# A minibinder on a helical face of Sesamum Gag-pol

The binder covered a mostly helical surface of the Gag-pol polyprotein from Sesamum, where aromatic and small side chains lay between charged edges. The target sequence may represent just one domain of the polyprotein.

Target: MDKPLPQILSNGSSSDERETFERWHATTAKHTRNVATKEFFRTKTTERSSVPEHGVKMLSLVEKLEDLKVRLDNDTYIDVILQSLPPFYDPFIVNFNINGLEKSLNELINMLVKYEATTKKSTPSVLVG

Starting 63-residue minibinder: SPRAARDERLIRRLEALMRQYDAARGNEERQVEIEIQMQRIKEEEGASYDVFRRAFLRQGRAQ

Computed backbone of the complex, before any changes:
């Protein structure tokens, strides 16, 4: 004879336990979404930073947001990534916007890598006295 | 049953993650990483709402 064990909770506490779990779940979800959103919007790089490394970081932050059910459109992701770049990339940003191209995030990162490589090719010789 | 054994494994993993989340108070980056792990258990390993609730209750949420 197979008998399930009764589910014994304290009187009235099943409703209280459900409310406590629901509050914890909602609070945790809101907290972590807020933290991840803040990190994505505030992450910047410097002119000395590697664009490939920054690109990987920004893509991982987008993945975090999506894992946490924060849904932004592709244009917003692009805009934030461009705003995270130092002034060295201003000519790239202007040209990208003028062309109005629809690019994936990976395509954008690849274009930035190419721009960095092309633009940083020469180092002036400096005589130090 | 295999389902019951699977649910028990998921409950133990979630219980541990919930404890780590509480212990990571003040470490927001760690808390985000833990939440993402719990979301993966939900979506990729099929942990039900009841499994999450049971894990929460086991870790001793009575305050």
């Amino acid at each position: 004879m197979d008998k399930p064990l009764p589910q014994i909770l304290s009187n009235g506490s099943s409703s209280d336990e459900r409310e406590t779990f629901e509050r914890w779940h909602a609070t945790t979800a809101k907290h972590t979404r807020n933290v991840a959103t803040k990190e994505f919007f505030r992450t910047k790089t410097t002119e000395r930073s590697s664009v490939p490394e920054h690109g990987v970081k920004m893509l991982s932050l987008v993945e975090k947001l999506e894992d946490l059910k924060v849904r932004l459109d592709n244009d917003t992701y692009i805009d934030v990534i461009l705003q995270s770049l130092p002034p060295f990339y201003d000519p790239f940003i202007v040209n990208f916007n003028i062309n109005g191209l629809e690019k994936s995030l990976n395509e954008l990162i690849n274009m930035l890598v190419k721009y960095e490589a092309t633009t940083k090719k020469s180092t002036p010789s400096v005589l130090v006295g | 049953s295999p389902r019951a054994a699977r649910d028990e494994r998921l409950i133990r993993r979630l219980e541990a993650l919930m404890r780590q989340y509480d212990a990571a108070r003040g470490n927001e980056e760690r808390q985000v990483e833990i939440e993402i792990q719990m979301q993966r258990i939900k979506e990729e390993e099929g942990a039900s709402y009841d499994v999450f609730r049971r894990a929460f209750l086991r870790q001793g949420r009575a305050q």

All structures and outcomes here were computed, and none was tested experimentally.

The binder's first helix touched target Trp24, Thr28 and Thr32. Its second ran from target His31 and Val35 across to Leu68 and Lys69, and its third covered the stretch from target Glu17 to Trp24. Each variant carried mutations in the binder and was compared with the reference, the best design up to that point.

## The surface around target Thr28 and Thr32

Y21L, E28A and E35Q together lowered predicted affinity. Binder Tyr21 had rested on target Thr28 and Thr32, whereas leucine only grazed Trp24 and Thr28. Binder Ala28 lost target His31, Gln35 lost target Leu68, and Met38 came off target Trp24. The cost probably reflected this general thinning of the packing.

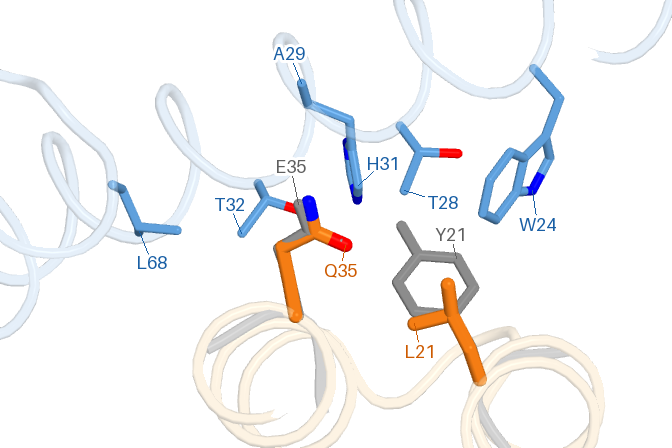
E35Q and Y21L near target Trp24, Thr28, Thr32 and Leu68, with old side chains in gray, new ones in orange and target residues in blue. Each close-up shows one of several predicted models, with close polar atoms joined by dashes; only those that persist from model to model count as bonds in the text.

The pair E35L and F52K came out far behind in the prediction. Binder Glu35 had lain against target Thr32 and Leu68, and Phe52 against target Phe21, but the variant could not be placed reliably. A charged lysine would be a poor partner for that ring, although the leucine may also have contributed.

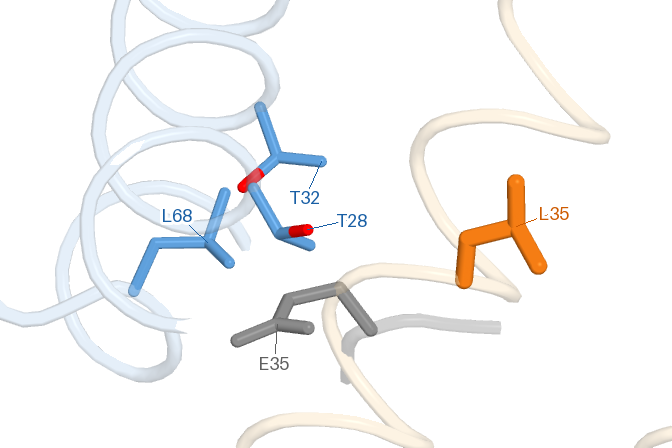
E35L near target Thr28, Thr32 and Leu68, with the variant laid onto the earlier pose.

With E35Y and Y49F, predicted affinity was higher. Binder Tyr35 kept the glutamate's contacts with target Thr32 and Leu68, added Thr28 and Ala29, and hydrogen-bonded to His25. A broad ring with a polar tip seemed well suited to covering these small residues while reaching the histidine. Binder Phe49 gave up target Phe21 and the hydrogen bond to Glu22, settling against His25, while Phe52 gained target Trp24. Binder Tyr21, Gln31 and Met38 lost their contacts with target Thr32, His31 and Trp24, respectively. Both mutations were carried into the new reference.

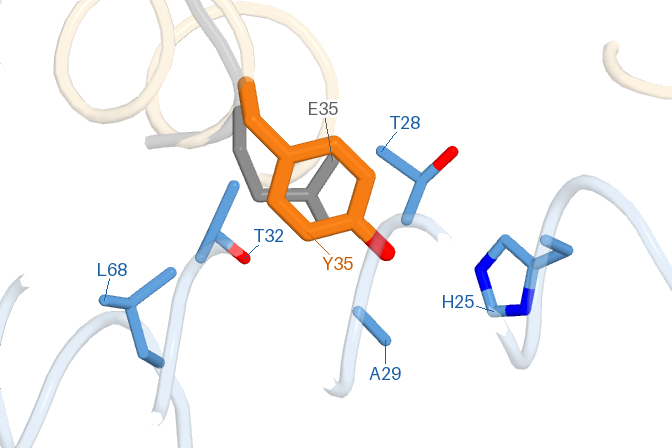
E35Y among target His25, Thr28, Ala29, Thr32 and Leu68.

## The charged edges and the middle of helix 2

Combining Q39R, F52N and F56N gave a far poorer predicted binder. The binder's phenylalanines had covered target Phe21 and Trp24, with Phe56 also on Thr20, and neither small, polar asparagine held a steady contact. Binder Arg39 reached target Leu68 and Lys69, bringing positive charges together where glutamine had just brushed His25. The pose shifted, and helix 3 lost its contacts with target Glu17.

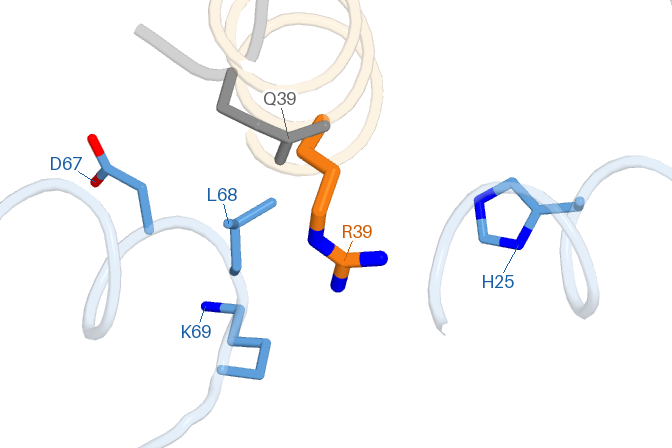
Q39R beside target His25, Asp67, Leu68 and Lys69.

A variant carrying E29D, E43Q and L57H ranked lower. Binder Asp29 stayed close to the like charge of target Glu39, and His57 lay on target Glu17 as leucine had. Neutral Gln43 could not keep the salt bridge to target Lys69, and binder Arg61 lost its bridge to target Glu17. These lost charge pairs were a plausible cause.

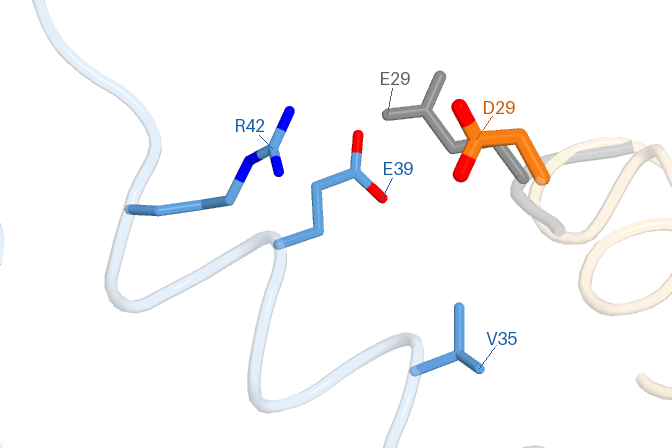
E29D near target Val35, Glu39 and Arg42.

Predicted affinity was much lower with Y35L, R40I and L57Q. No dependable pose emerged, so only the old contacts could be read. The mutations removed the binder tyrosine that bonded to target His25, the arginine that paired with target Asp67, and the leucine that leaned on target Glu17.

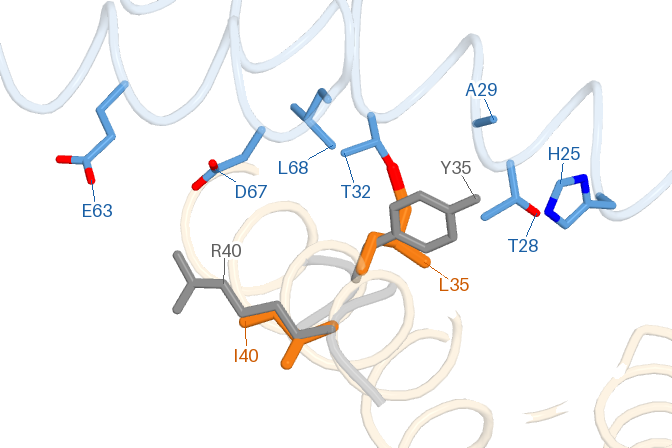
Y35L and R40I with target His25, Thr32, Glu63, Asp67 and Leu68.

E29H, Y35L and Q39L came out behind in the prediction. Binder His29 removed the like-charge pairing with target Glu39 but made only faint contact. Binder Leu35 kept just target Thr28 and Thr32, while Leu39 moved in on Thr28, Ala29 and Thr32 as the pose shifted. The leucines covered part of the tyrosine's footprint, but neither could supply its hydrogen bond.

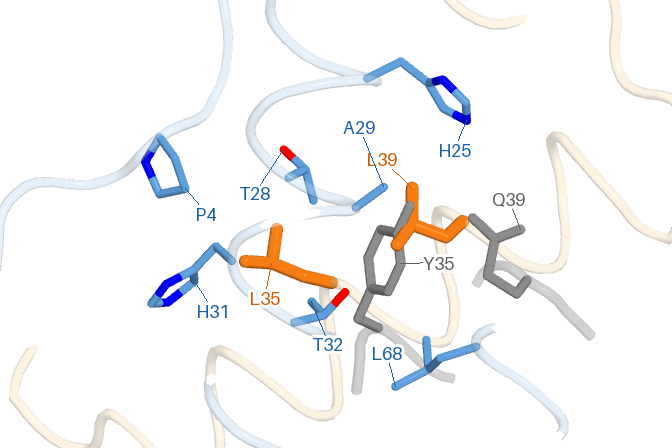
Y35L and Q39L near target His25, Thr28, Ala29, Thr32 and Leu68.

## The patch at target Phe21 and Trp24

R40L with F52L made a poorer predicted binder. Binder Leu40 found no lasting partner in place of the salt bridge to target Asp67. Binder Leu52 still touched target Phe21 but no longer Trp24. Either the missing charge or the smaller hydrophobic surface could have been responsible.

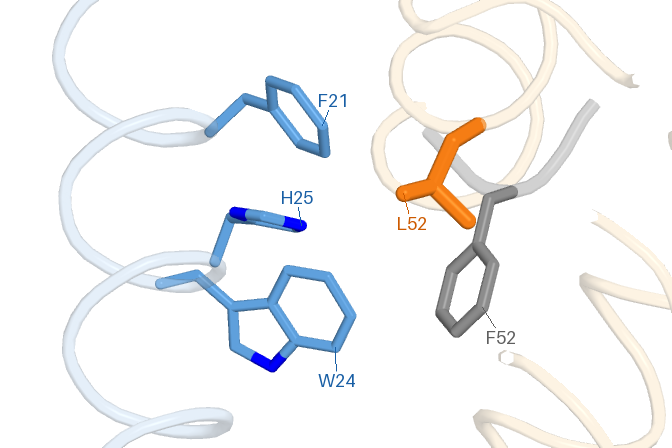
F52L beside target Phe21, Trp24 and His25.

Y35F and F52I also ranked lower. Binder Phe35 preserved the packing on target Thr28, Ala29, Thr32 and Leu68, losing only the hydrogen bond to His25. Binder Ile52, like leucine, reached target Phe21 but not Trp24. The result suggested that the tyrosine hydroxyl mattered, though the second mutation left that uncertain.

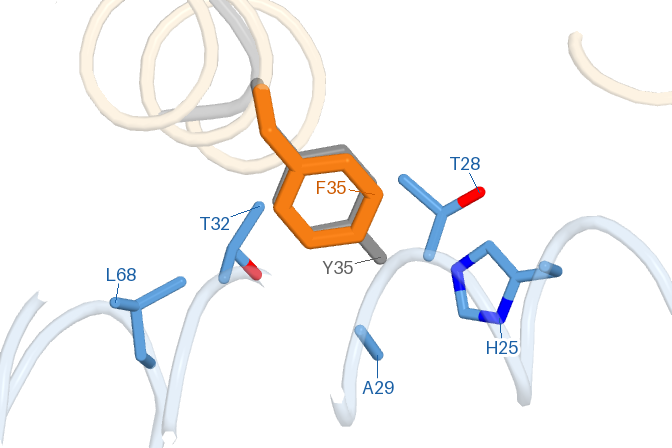
Y35F among target His25, Thr28, Ala29, Thr32 and Leu68.

E29R and F56P left the design far behind in the prediction, without a trustworthy pose. Arginine at binder position 29 might in principle have complemented target Glu39. Proline, however, removed the ring that had spanned target Thr20, Phe21 and Trp24, and its lack of a backbone amide hydrogen could have disrupted helix 3.

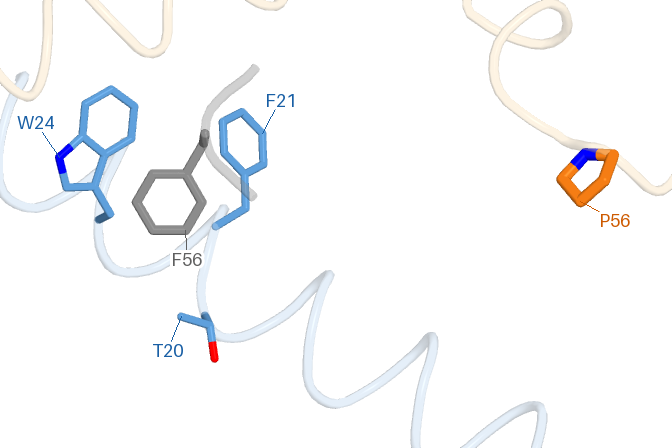
F56P near target Thr20, Phe21 and Trp24, with the variant laid onto the earlier pose.

When R53I accompanied F56P, predicted affinity was again much lower, and the binder's placement was unresolved. Binder Arg53 and Phe56 had both rested on target Phe21. The shared proline was the natural suspect, so little could be concluded about isoleucine.

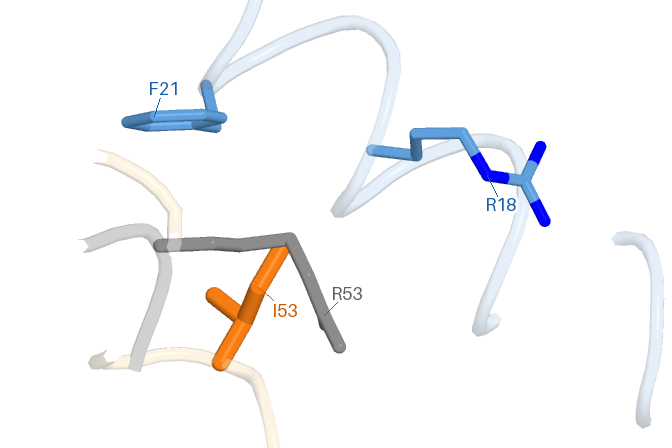
R53I near target Arg18 and Phe21, with the variant laid onto the earlier pose.

## The margins at target Val35 and Glu17

V32L, F49L and L57R left predicted affinity essentially unchanged. Binder Leu32 traded target Thr32 for Ala36 while keeping Val35 and Lys64. Binder Leu49 added target Phe21 to His25, and Arg57 turned the packing on target Glu17 into a salt bridge. Meanwhile, binder Glu28 lost target His31 and Phe52 lost target Trp24. Gains and losses may have balanced, and the reference was retained.

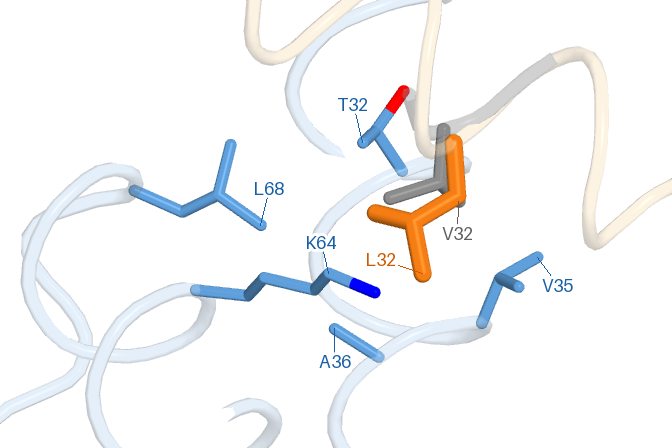
V32L among target Thr32, Val35, Ala36, Lys64 and Leu68.

The double alanine variant, E28A and R61A, was a poorer predicted binder. Binder Ala28 kept target Val35 but fell short of His31, and Ala61, in a loop, lost the salt bridge to target Glu17. Since the His31 contact had just been lost with no net penalty, it seemed an incomplete explanation.

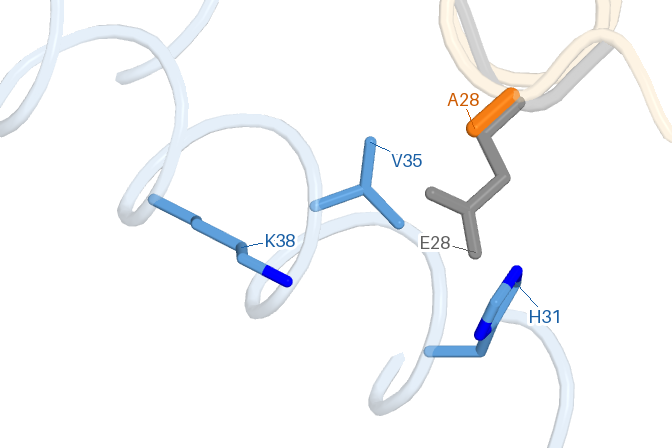
E28A near target His31, Val35 and Lys38.

## The core between helices 2 and 3

Y35H, F49M and F56S ranked lower as a set. With these aromatic side chains replaced, the binder was modelled on a different surface. Binder His35 met target Phe92, Asn95 and Tyr115, Met49 met target Asp90, Pro91 and Val94, and Ser56 met target Ile98. The move suggested that the old side chains had helped specify the site around target Phe21 and His25.

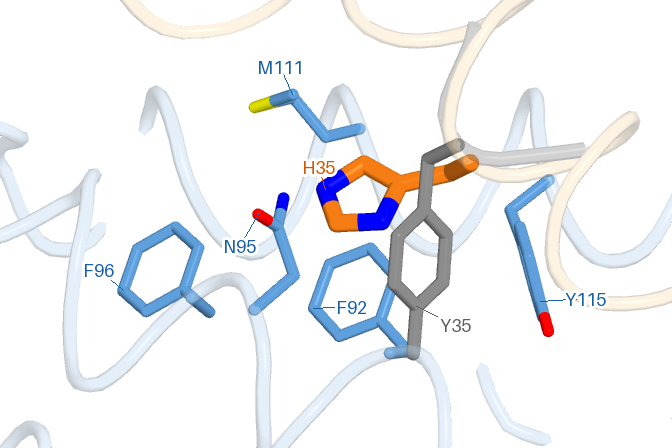
Y35H near target Phe92, Asn95 and Tyr115, with the old binder laid onto the new pose.

Predicted affinity was far lower for V32E, F52A and R53F, and no convincing complex was obtained. Binder Val32 had fitted against target Thr32, Val35 and Lys64, where a carboxylate might be costly to bury. Ala52 removed a ring from target Phe21 and Trp24, and the new ring at binder position 53 did not rescue the combination.

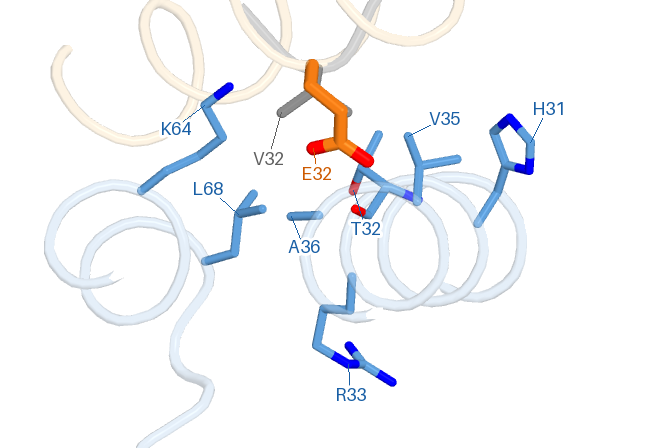
V32E near target Thr32, Val35, Lys64 and Leu68, with the variant laid onto the earlier pose.

The conservative pair V32T and I36V came out behind in the prediction. Binder Thr32, similar to valine in shape but more polar, lost target Val35. Binder Val36, a carbon shorter than isoleucine, kept target Leu68 but lost Lys64 and Asp67. This part of helix 2 appeared to need both hydrophobicity and reach.

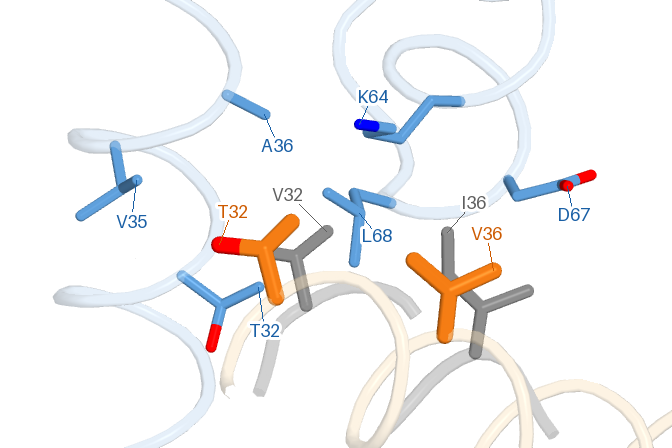
V32T and I36V with target Thr32, Val35, Lys64, Asp67 and Leu68.

## Around target Arg18 and His25

Q39E, D50E and R53V together made a better predicted binder. Binder Glu39 hydrogen-bonded to target His25, which glutamine had hardly reached, and Glu50 just touched target Leu9, where aspartate had no steady partner. Binder Val53 kept target Phe21 and added Arg18, plausibly helped by the removal of a positive charge near that arginine. Binder Phe49 gained target Arg18 and Glu22, and Met38 returned to target Trp24 as Phe52 left it. The individual contributions could not be separated, and all three mutations entered the new reference.

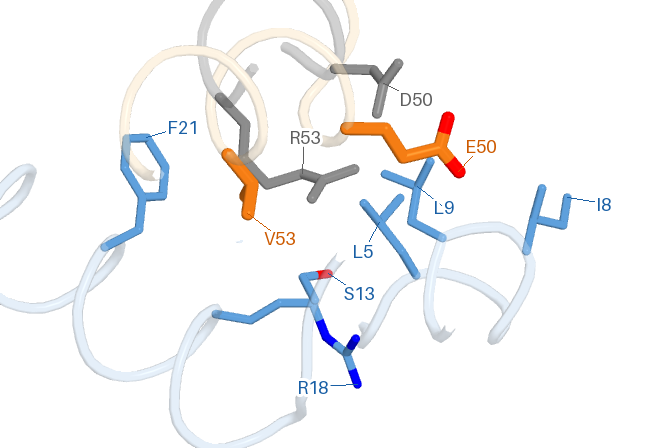
R53V and D50E near target Leu9, Ser13, Arg18 and Phe21.

Against that reference, Y35L, E39Q and L57Y ranked far lower, and the pose was undetermined. Binder Tyr35 and Glu39 had both hydrogen-bonded to target His25, so the variant probably weakened that attachment from both sides. It also put a bulkier residue where binder Leu57 had met target Glu17.

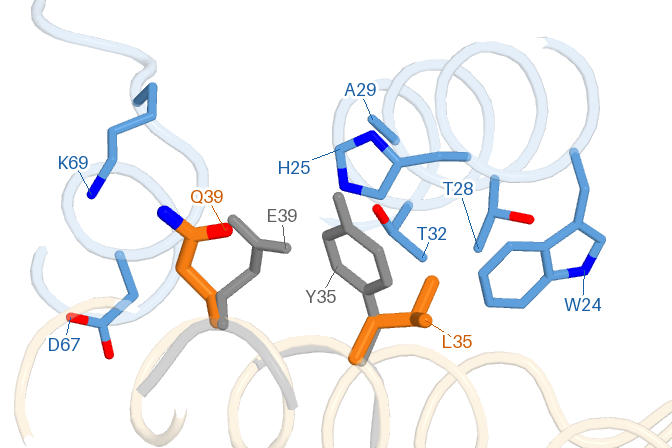
Y35L and E39Q near target His25, Thr28, Ala29 and Thr32, with the variant laid onto the earlier pose.

E39Q with F56I gave a much poorer predicted binder, again with no reliable placement. Glutamine had been compatible with a defined pose earlier, which cast suspicion on binder Ile56. Although hydrophobic, its branched side chain may have been unable to replace a flat ring across target Thr20, Phe21 and Trp24.

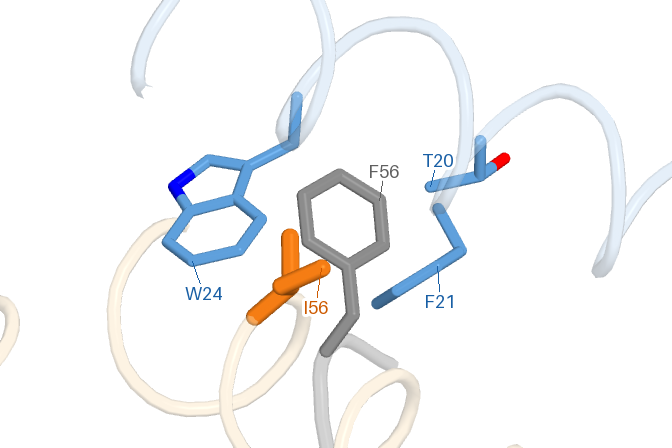
F56I beside target Thr20, Phe21 and Trp24.

## What the target asks of a binder

The best design carried E35Y, Q39E, Y49F, D50E and R53V. It ranked far higher than the starting design, and its interface was predicted with confidence.

Final sequence: SPRAARDERLIRRLEALMRQYDAARGNEERQVEIYIQMERIKEEEGASFEVFVRAFLRQGRAQ

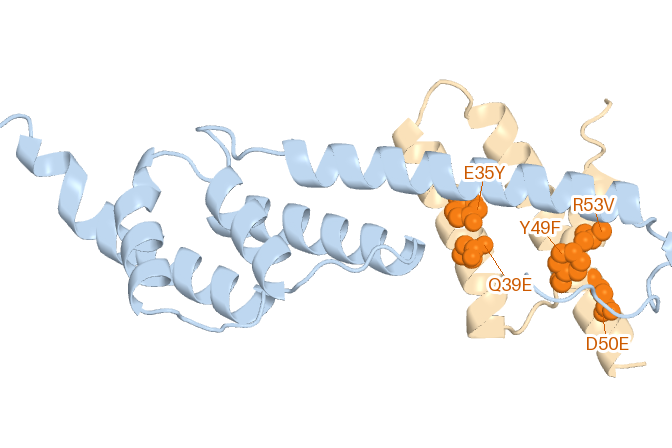
The whole final complex, with the target in pale blue, the binder in pale orange and side chains that differ from the start as orange spheres.

Because mutations always came in groups, the preferences at individual positions remained inferences. The predictions favored tyrosine at binder position 35, covering target Thr28, Ala29, Thr32 and Leu68, and glutamate at 39, with both hydrogen-bonding to target His25. They also favored phenylalanines at binder positions 52 and 56 on the patch around target Phe21, and every variant replacing either ranked lower. Beside these, hydrophobic Phe49 and compact, uncharged Val53 suited target Arg18 and Phe21, while position 49 also seemed to tolerate leucine.

Along helix 2, the predictions favored nonpolar side chains at binder position 32, against target Val35, and at 36, with isoleucine's reach toward target Lys64 and Leu68. At the edge they favored complementary charges, with binder Arg40 facing target Glu63 and Asp67, and binder Glu43 facing target Lys69. The changes to avoid, by these predictions, were removing the rings at binder positions 35, 52 and 56, putting proline in helix 3, making position 32 polar, and neutralizing those edge salt bridges.